Interviewer: The target is the ferrous iron transporter FeoA-like domain-containing protein from Phocaeicola sartorii: MKETNVKRRLSGGASPVPLSSLSVGEEAEIVGISRQCTGPQRRRLLDFGIVPGKKIKAVLQSAFGDTIGYFILGTVVGLRKEQAGLVFIKRDHE

The starting binder is a nanobody: QVQLQESGGGLVQAGGSLRLSCAKSGRISGDYSMGWFRQAPGKEREFVAAISWDSGTTNYADSVKGRFTILRDKGMNTAYLQMNSLEPEDTAVYYCAAEYFDSVRQKVVTFWGQGTQVTVSS

Co-folded model of the target and the binder:
Amino acid sequence: MKETNVKRRLSGGASPVPLSSLSVGEEAEIVGISRQCTGPQRRRLLDFGIVPGKKIKAVLQSAFGDTIGYFILGTVVGLRKEQAGLVFIKRDHE
Amino acid sequence: QVQLQESGGGLVQAGGSLRLSCAKSGRISGDYSMGWFRQAPGKEREFVAAISWDSGTTNYADSVKGRFTILRDKGMNTAYLQMNSLEPEDTAVYYCAAEYFDSVRQKVVTFWGQGTQVTVSS
């Protein structure tokens, strides 16, 4: 009953990308926050629960398009695209 | 209650300039953005320009870049849209908007002005 499945992953679906690339309705897993994001800005993202391994979903976008609402840890947080661009994610195929 | 009072529209010749104003009354807790959309007859409302109130970061539709400038005066709670090199295709009703993310309601809230007509004659 030994299973040694070679887990082949097709490339292209799991590469880290900015959170700002996530379209409304899509979900992803947080990889991390850019090292260029420091100080109070970084702390605020961490306080929202933006940490590696957590799921995040884009759920709304402002009419101006400069703010995206993300569902994380049971609440929706609004991030400017510039802030979201400092967060890296990997997408699930499902 | 947040209200937006618009002014500055009108009729202008092609190549001319106009300046729209949008004065906000009422409070929005936290940061917000102000800006304009426009709607020409028979077309969908389209984004024109926006400015983040705290940072002053601007964003423009490609069709107006280099011709339009959005500005803010925090002391007057007023945004301005300077429109230069106007073309007949800029003819539309221009709607001022203010919007913010409401963390309690978990949604974007948008306030709209009454709209002002801009007509560019050839």

How does it sit on the target?

Designer: Both the structures and the effects on binding come from computer modelling, not measurement. Residues are numbered sequentially along each chain, without an antibody scheme.

A target loop presents F64 to the binder's S33, F37, F47, A50, A97 and E99. Target R80 forms a salt bridge with binder D31 and hydrogen bonds with binder S33 and S52. From the binder's CDR3 loop, F101 and Q106 meet the target strand running from T75 to G78, while V108 rests against target S62.

Interviewer: The first round makes the binder replacements G35K and T57K. What happens?

Designer: G35 in CDR1 grazes target F64, and T57 in CDR2 grazes target E82. The pair is predicted to be strongly deleterious, with no reliable pose. A lysine at 35 may crowd F64, though the two effects cannot be separated. The starting design remains the parent, meaning the best design so far, on which each round builds.

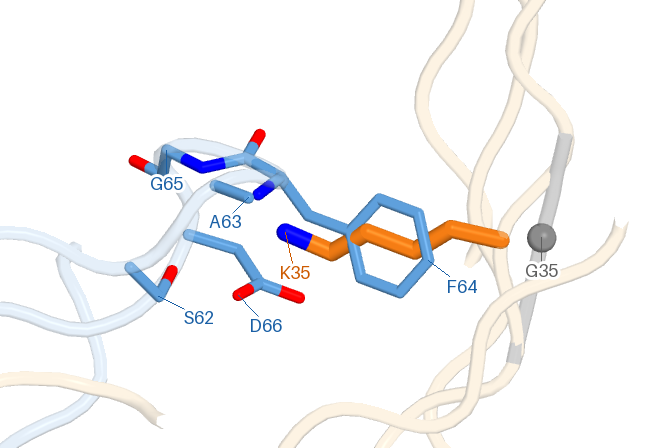
G35K on the parent's pose near target F64 and D66, with the old side chain gray, the new one orange and target residues blue. Each close-up shows one of several predicted models, with close polar atoms joined by dashes; the text counts only contacts that most of the models share.

Interviewer: What about S33N with G35L?

Designer: Both are CDR1 positions beside target F64, and S33 also hydrogen-bonds to target D66 and R80. The prediction is strongly deleterious, and the binder finds no convincing placement. Two larger side chains may leave too little room for the target's ring.

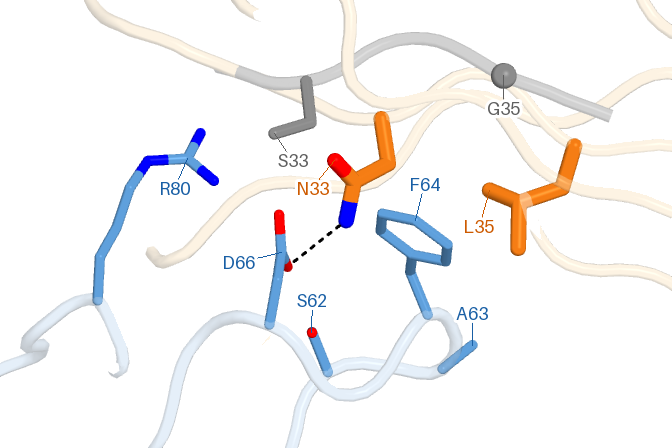
S33N and G35L beside target F64, D66 and R80.

Interviewer: And T57I together with E99I?

Designer: T57 brushes target E82. E99 in CDR3 lies against target S62, A63 and F64, hydrogen-bonding to S62 and the backbone of the other two, but sits near the like charge of target D66. This round is predicted to be neutral, so the parent stays. The pose is different, with I99 against target L60 and I57 making no lasting contact. Relief of repulsion and new packing might offset the lost bonds.

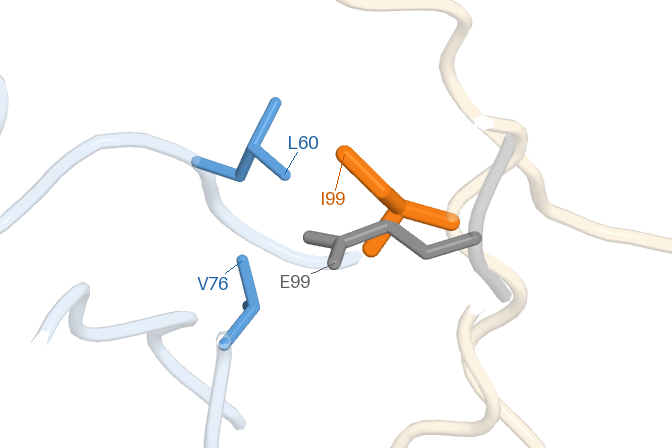
E99I near target L60 and V76, with the old binder laid onto the new pose.

Interviewer: How do A97R and F101S fare?

Designer: In CDR3, A97 contacts target F64, while F101 covers target V76, V77 and G78. Together the replacements are predicted to be highly deleterious, leaving no trustworthy pose. Serine could hardly cover that nonpolar strand as a ring does, but this pair isolates neither change.

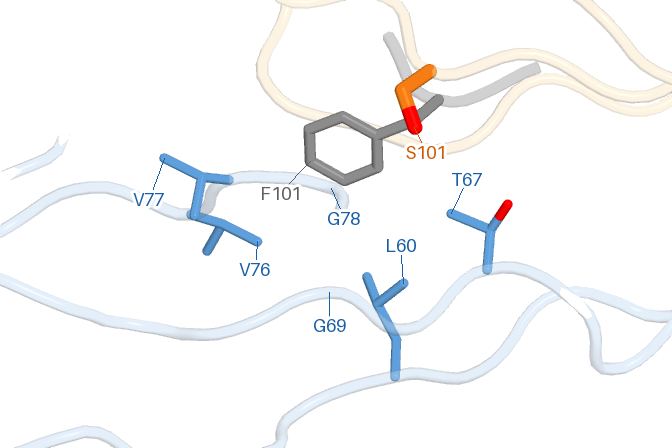
F101S on the parent's pose, by target V76, V77 and G78.

Interviewer: Suppose the replacements are S33R and S52G?

Designer: S33 and CDR2's S52 both hydrogen-bond to target R80, with S33 also meeting target F64 and D66. A large deleterious effect is predicted, and no dependable pose emerges. Losing both hydroxyls while bringing a positive charge toward R80 is a plausible cause.

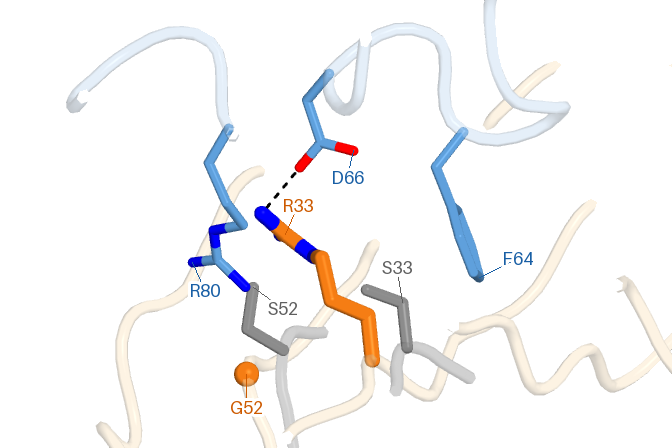
S33R and S52G with target F64, D66 and R80.

Interviewer: What comes of E99N plus K107I?

Designer: E99 bonds to the target's F64 loop, and K107, also in CDR3, just reaches target L60. The combination is predicted to be severely deleterious, with the placement uncertain. Asparagine may be too short to keep the loop bonds, yet isoleucine lost them in a neutral round, so the contacts do not settle the cause.

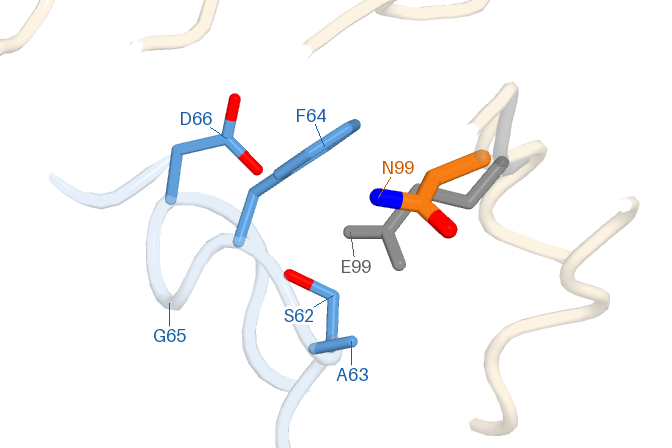
E99N on the parent's pose, beside target S62, A63, F64 and D66.

Interviewer: What about A97R with Q106L?

Designer: A97 sits against target F64. Q106 hydrogen-bonds to target T75 and leans on target V76. This pair is predicted to be beneficial and becomes the parent.

R97 still contacts F64, and L106 keeps V76 without the T75 bond. Binder N59 gains a hydrogen bond to the F64 backbone, while binder S52 loses its bond to target R80 and binder E99 its packing against target A63. Leucine may suit the nonpolar valine, but neither replacement can take the credit alone. Arginine can evidently fit at 97, which casts suspicion on F101S in the earlier pair.

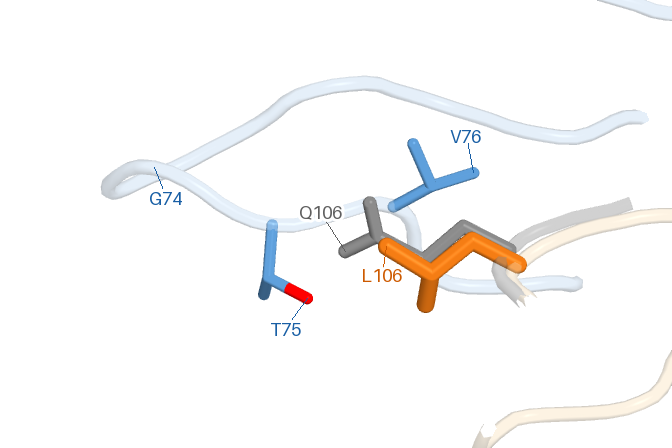
Q106L beside target G74, T75 and V76.

Interviewer: And S55G by itself?

Designer: S55 in CDR2 makes only glancing contact with E82, on a target helix. Its replacement is predicted to be strongly deleterious, without a reliable pose. So slight a contact does not explain this, although glycine might loosen the binder's loop.

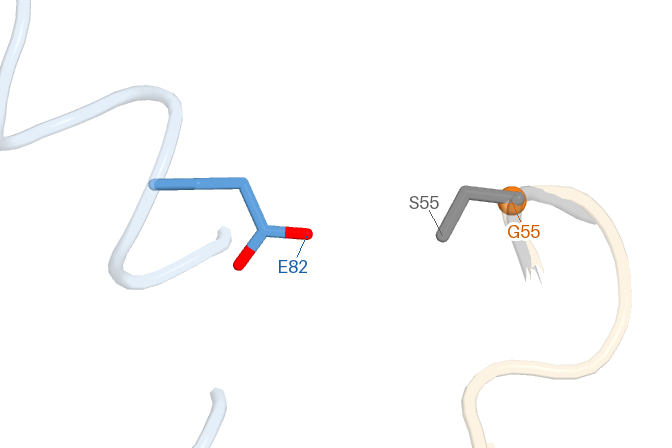
S55G on the parent's pose, near target E82.

Interviewer: Where do R97P and E99Q lead?

Designer: R97 touches target F64, and E99 hydrogen-bonds to the same loop. The predicted effect is heavily deleterious, and the binding arrangement is unresolved. Proline lacks a backbone amide hydrogen and could distort the base of CDR3, masking whatever glutamine does.

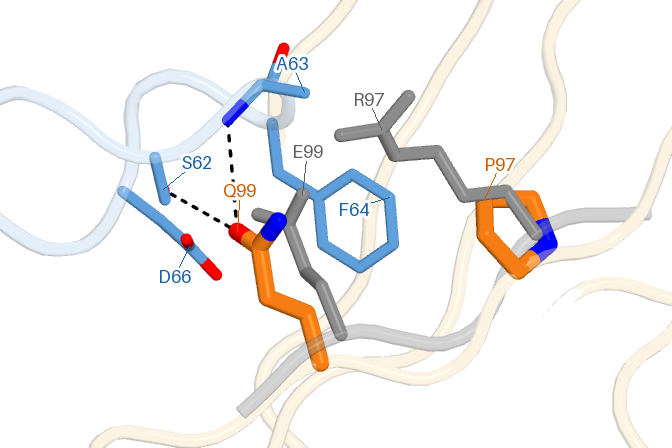
R97P and E99Q with target S62, A63, F64 and D66.

Interviewer: How does S33E do?

Designer: S33 lies against target F64 and bonds to target D66 and R80. Glutamate is predicted to be strongly deleterious. The pose shifts, and E33 only skims R80. That arginine loses its salt bridge to binder D31 and a hydrogen bond to the backbone of binder Y32, and binder F37 leaves target A63. Binder R45, F47 and T57 find contacts with target F64, R80 and Q41, respectively, without making up the loss. Glutamate is probably too long here, and D66 may repel it.

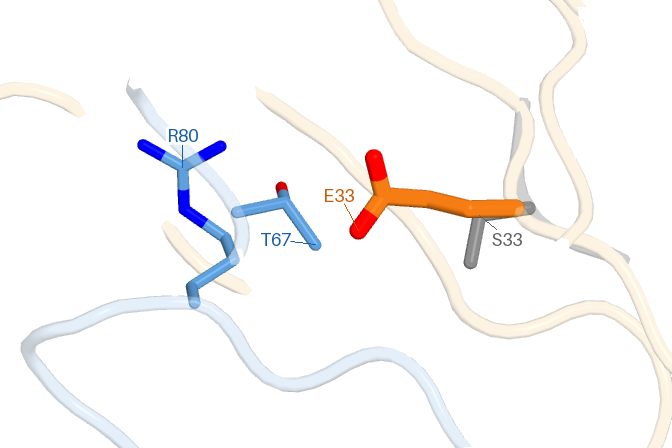
S33E near target T67 and R80, with the old binder laid onto the new pose.

Interviewer: What does S52R do?

Designer: In this parent, S52 lightly touches target D66, R80 and E82. The replacement is predicted to be very deleterious, yielding no credible pose. Despite the nearby acids, arginine may be too bulky or too close to the positive R80.

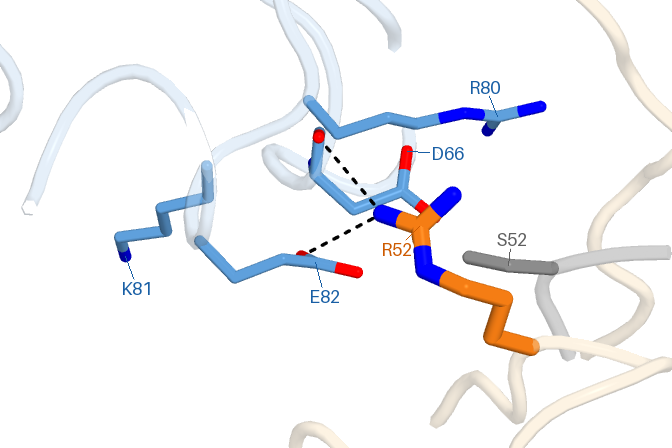
S52R among target D66, R80, K81 and E82.

Interviewer: And N59D paired with R97K?

Designer: N59 in CDR2 hydrogen-bonds to the backbone of target F64, a residue R97 also contacts. Conservative as they look, the replacements are together predicted to be highly deleterious, and no pose is well supported. Aspartate cannot donate a side-chain hydrogen bond as asparagine can, which may matter, but lysine's share is unknown.

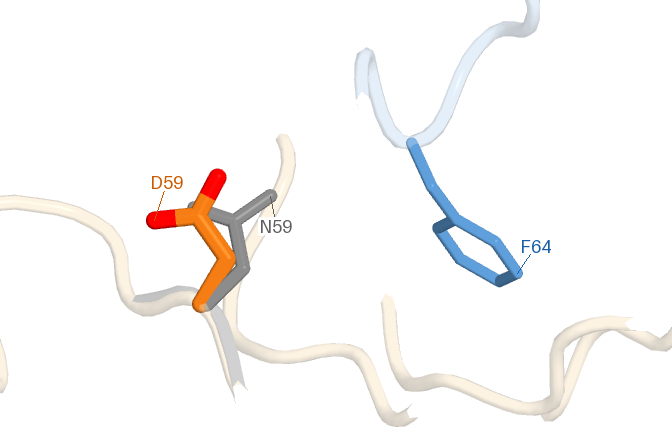
N59D on the parent's pose, next to target F64.

Interviewer: What if S52R comes with F101W?

Designer: S52 is at the fringe of target D66, R80 and E82, and F101 lies along target V76 to G78. The prediction is again strongly deleterious, with no settled placement. S52R does that alone, so this round says little about tryptophan.

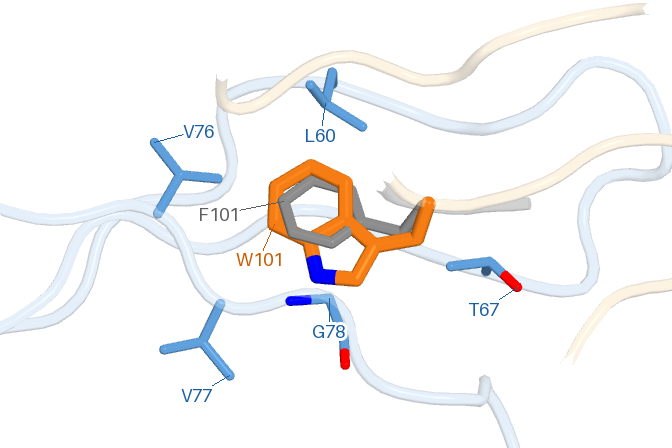
F101W on the parent's pose, by target V76, V77 and G78.

Interviewer: How about V108F?

Designer: V108 in CDR3 rests on target S62. Phenylalanine is predicted to be beneficial, and it is carried forward. The ring keeps S62 and extends to target L60, Q61 and T67. Binder S52 regains its hydrogen bond to target R80, while binder E99 loses its bond to S62. The larger side chain probably covers strand surface that valine cannot reach.

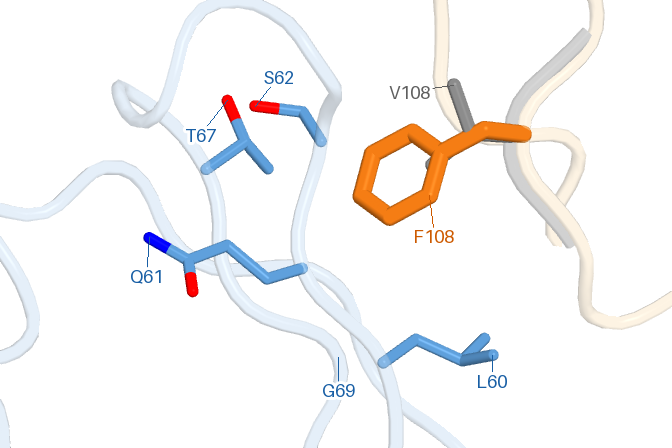
V108F with target L60, Q61, S62 and T67.

Interviewer: What follows from G35R and F108H?

Designer: G35 just meets target F64, while F108 spans target L60, Q61, S62 and T67. This round is predicted to be severely deleterious, leaving the pose in doubt. Histidine is more polar than phenylalanine, and arginine may crowd F64. Every larger residue tried at 35 fares badly, though always alongside another replacement.

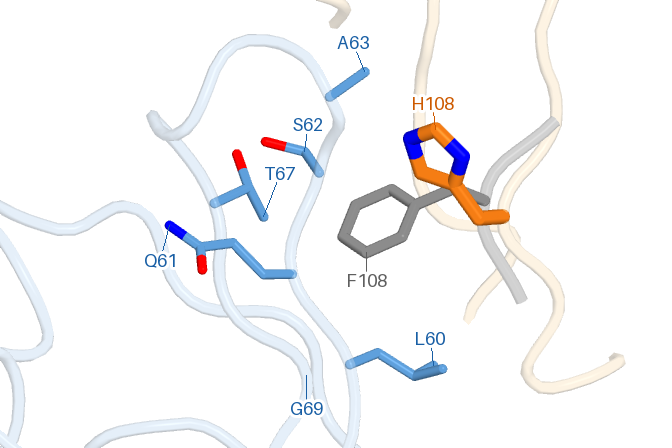
F108H on the parent's pose, near target L60, Q61, S62 and T67.

Interviewer: And G30S with R97A?

Designer: G30 in CDR1 has no persistent target contact, and R97 lies against target F64. The predicted effect is beneficial, making this the new parent. S30 also lacks a steady contact, the restored A97 still meets F64, and binder F108 now reaches target I68 too. Alanine may let CDR3 settle closer, or serine may steady CDR1. The pair cannot distinguish these possibilities.

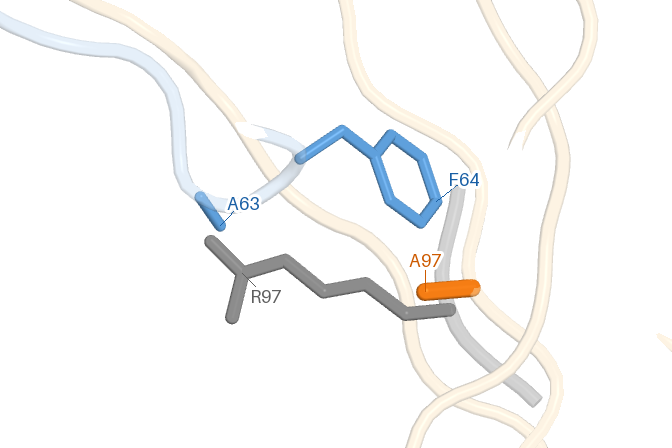
R97A beside target A63 and F64.

Interviewer: What happens with D31S?

Designer: D31 in CDR1 forms the salt bridge with target R80. Serine is predicted to be strongly deleterious. It scarcely reaches R80, and the bond between that arginine and the backbone of binder Y32 disappears too. The charge pair likely holds R80 in position for its other partners.

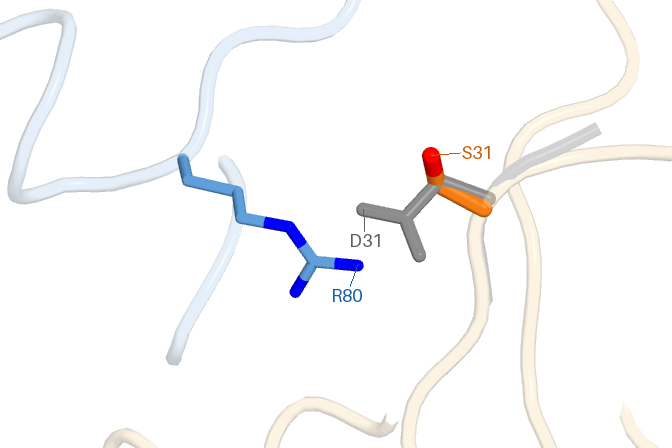
D31S next to target R80.

Interviewer: And S33G?

Designer: S33 contacts target F64 and hydrogen-bonds to target D66 and R80. A large deleterious effect is predicted. Glycine loses both bonds and only brushes F64, and a bond gained between binder N59 and the F64 backbone does not compensate. Since larger residues also fare badly, serine seems to offer a useful hydroxyl at a size that fits.

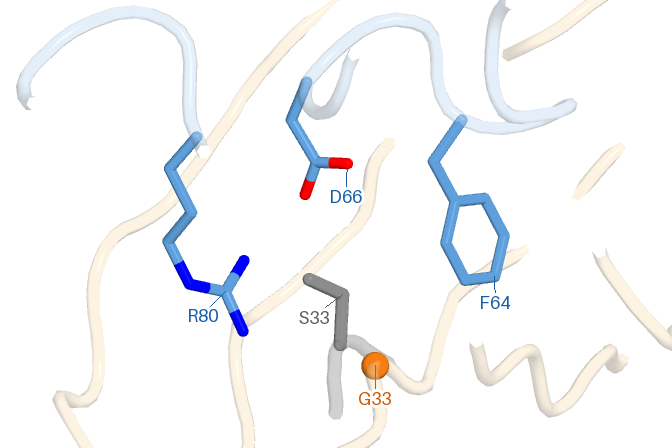
S33G with target F64, D66 and R80.

Interviewer: Which design comes out best overall?

Designer: It carries G30S, Q106L and V108F, with position 97 back to alanine. It is predicted to be far better than the start, and its interface is modelled with confidence.

Its sequence is: QVQLQESGGGLVQAGGSLRLSCAKSGRISSDYSMGWFRQAPGKEREFVAAISWDSGTTNYADSVKGRFTILRDKGMNTAYLQMNSLEPEDTAVYYCAAEYFDSVRLKFVTFWGQGTQVTVSS

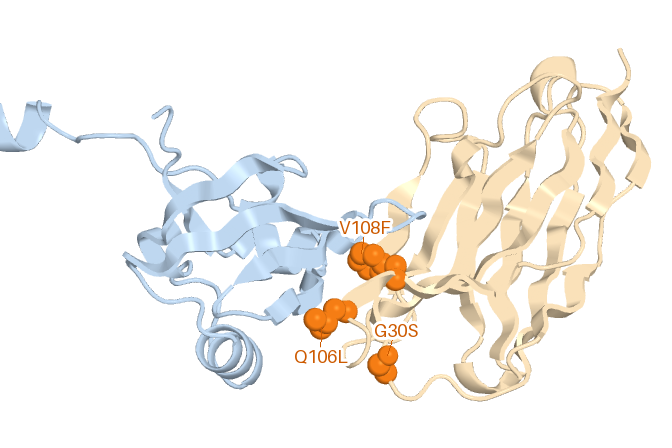
The whole final complex, with the target pale blue, the binder pale orange and side chains that differ from the start as orange spheres.

Interviewer: So what does this target want from a binder?

Designer: The predictions favor a pocket for target F64, lined by binder F37, F47, A50 and A97, with glycine kept at 35. Binder E99 bonds to that loop's backbone, and no round replacing it is predicted to help, despite its nearness to target D66.

Around target R80, they favor an acidic residue at binder position 31 and small hydroxyl side chains at 33 and 52. Along the target strands, they favor nonpolar cover: an aromatic ring at binder position 108 and, on the less direct evidence of paired replacements, phenylalanine at 101 and leucine at 106.

In the binder, they argue against removing the charge at 31, enlarging or shrinking S33, putting arginine at 52 or glycine at 55, and probably adding bulk at 35.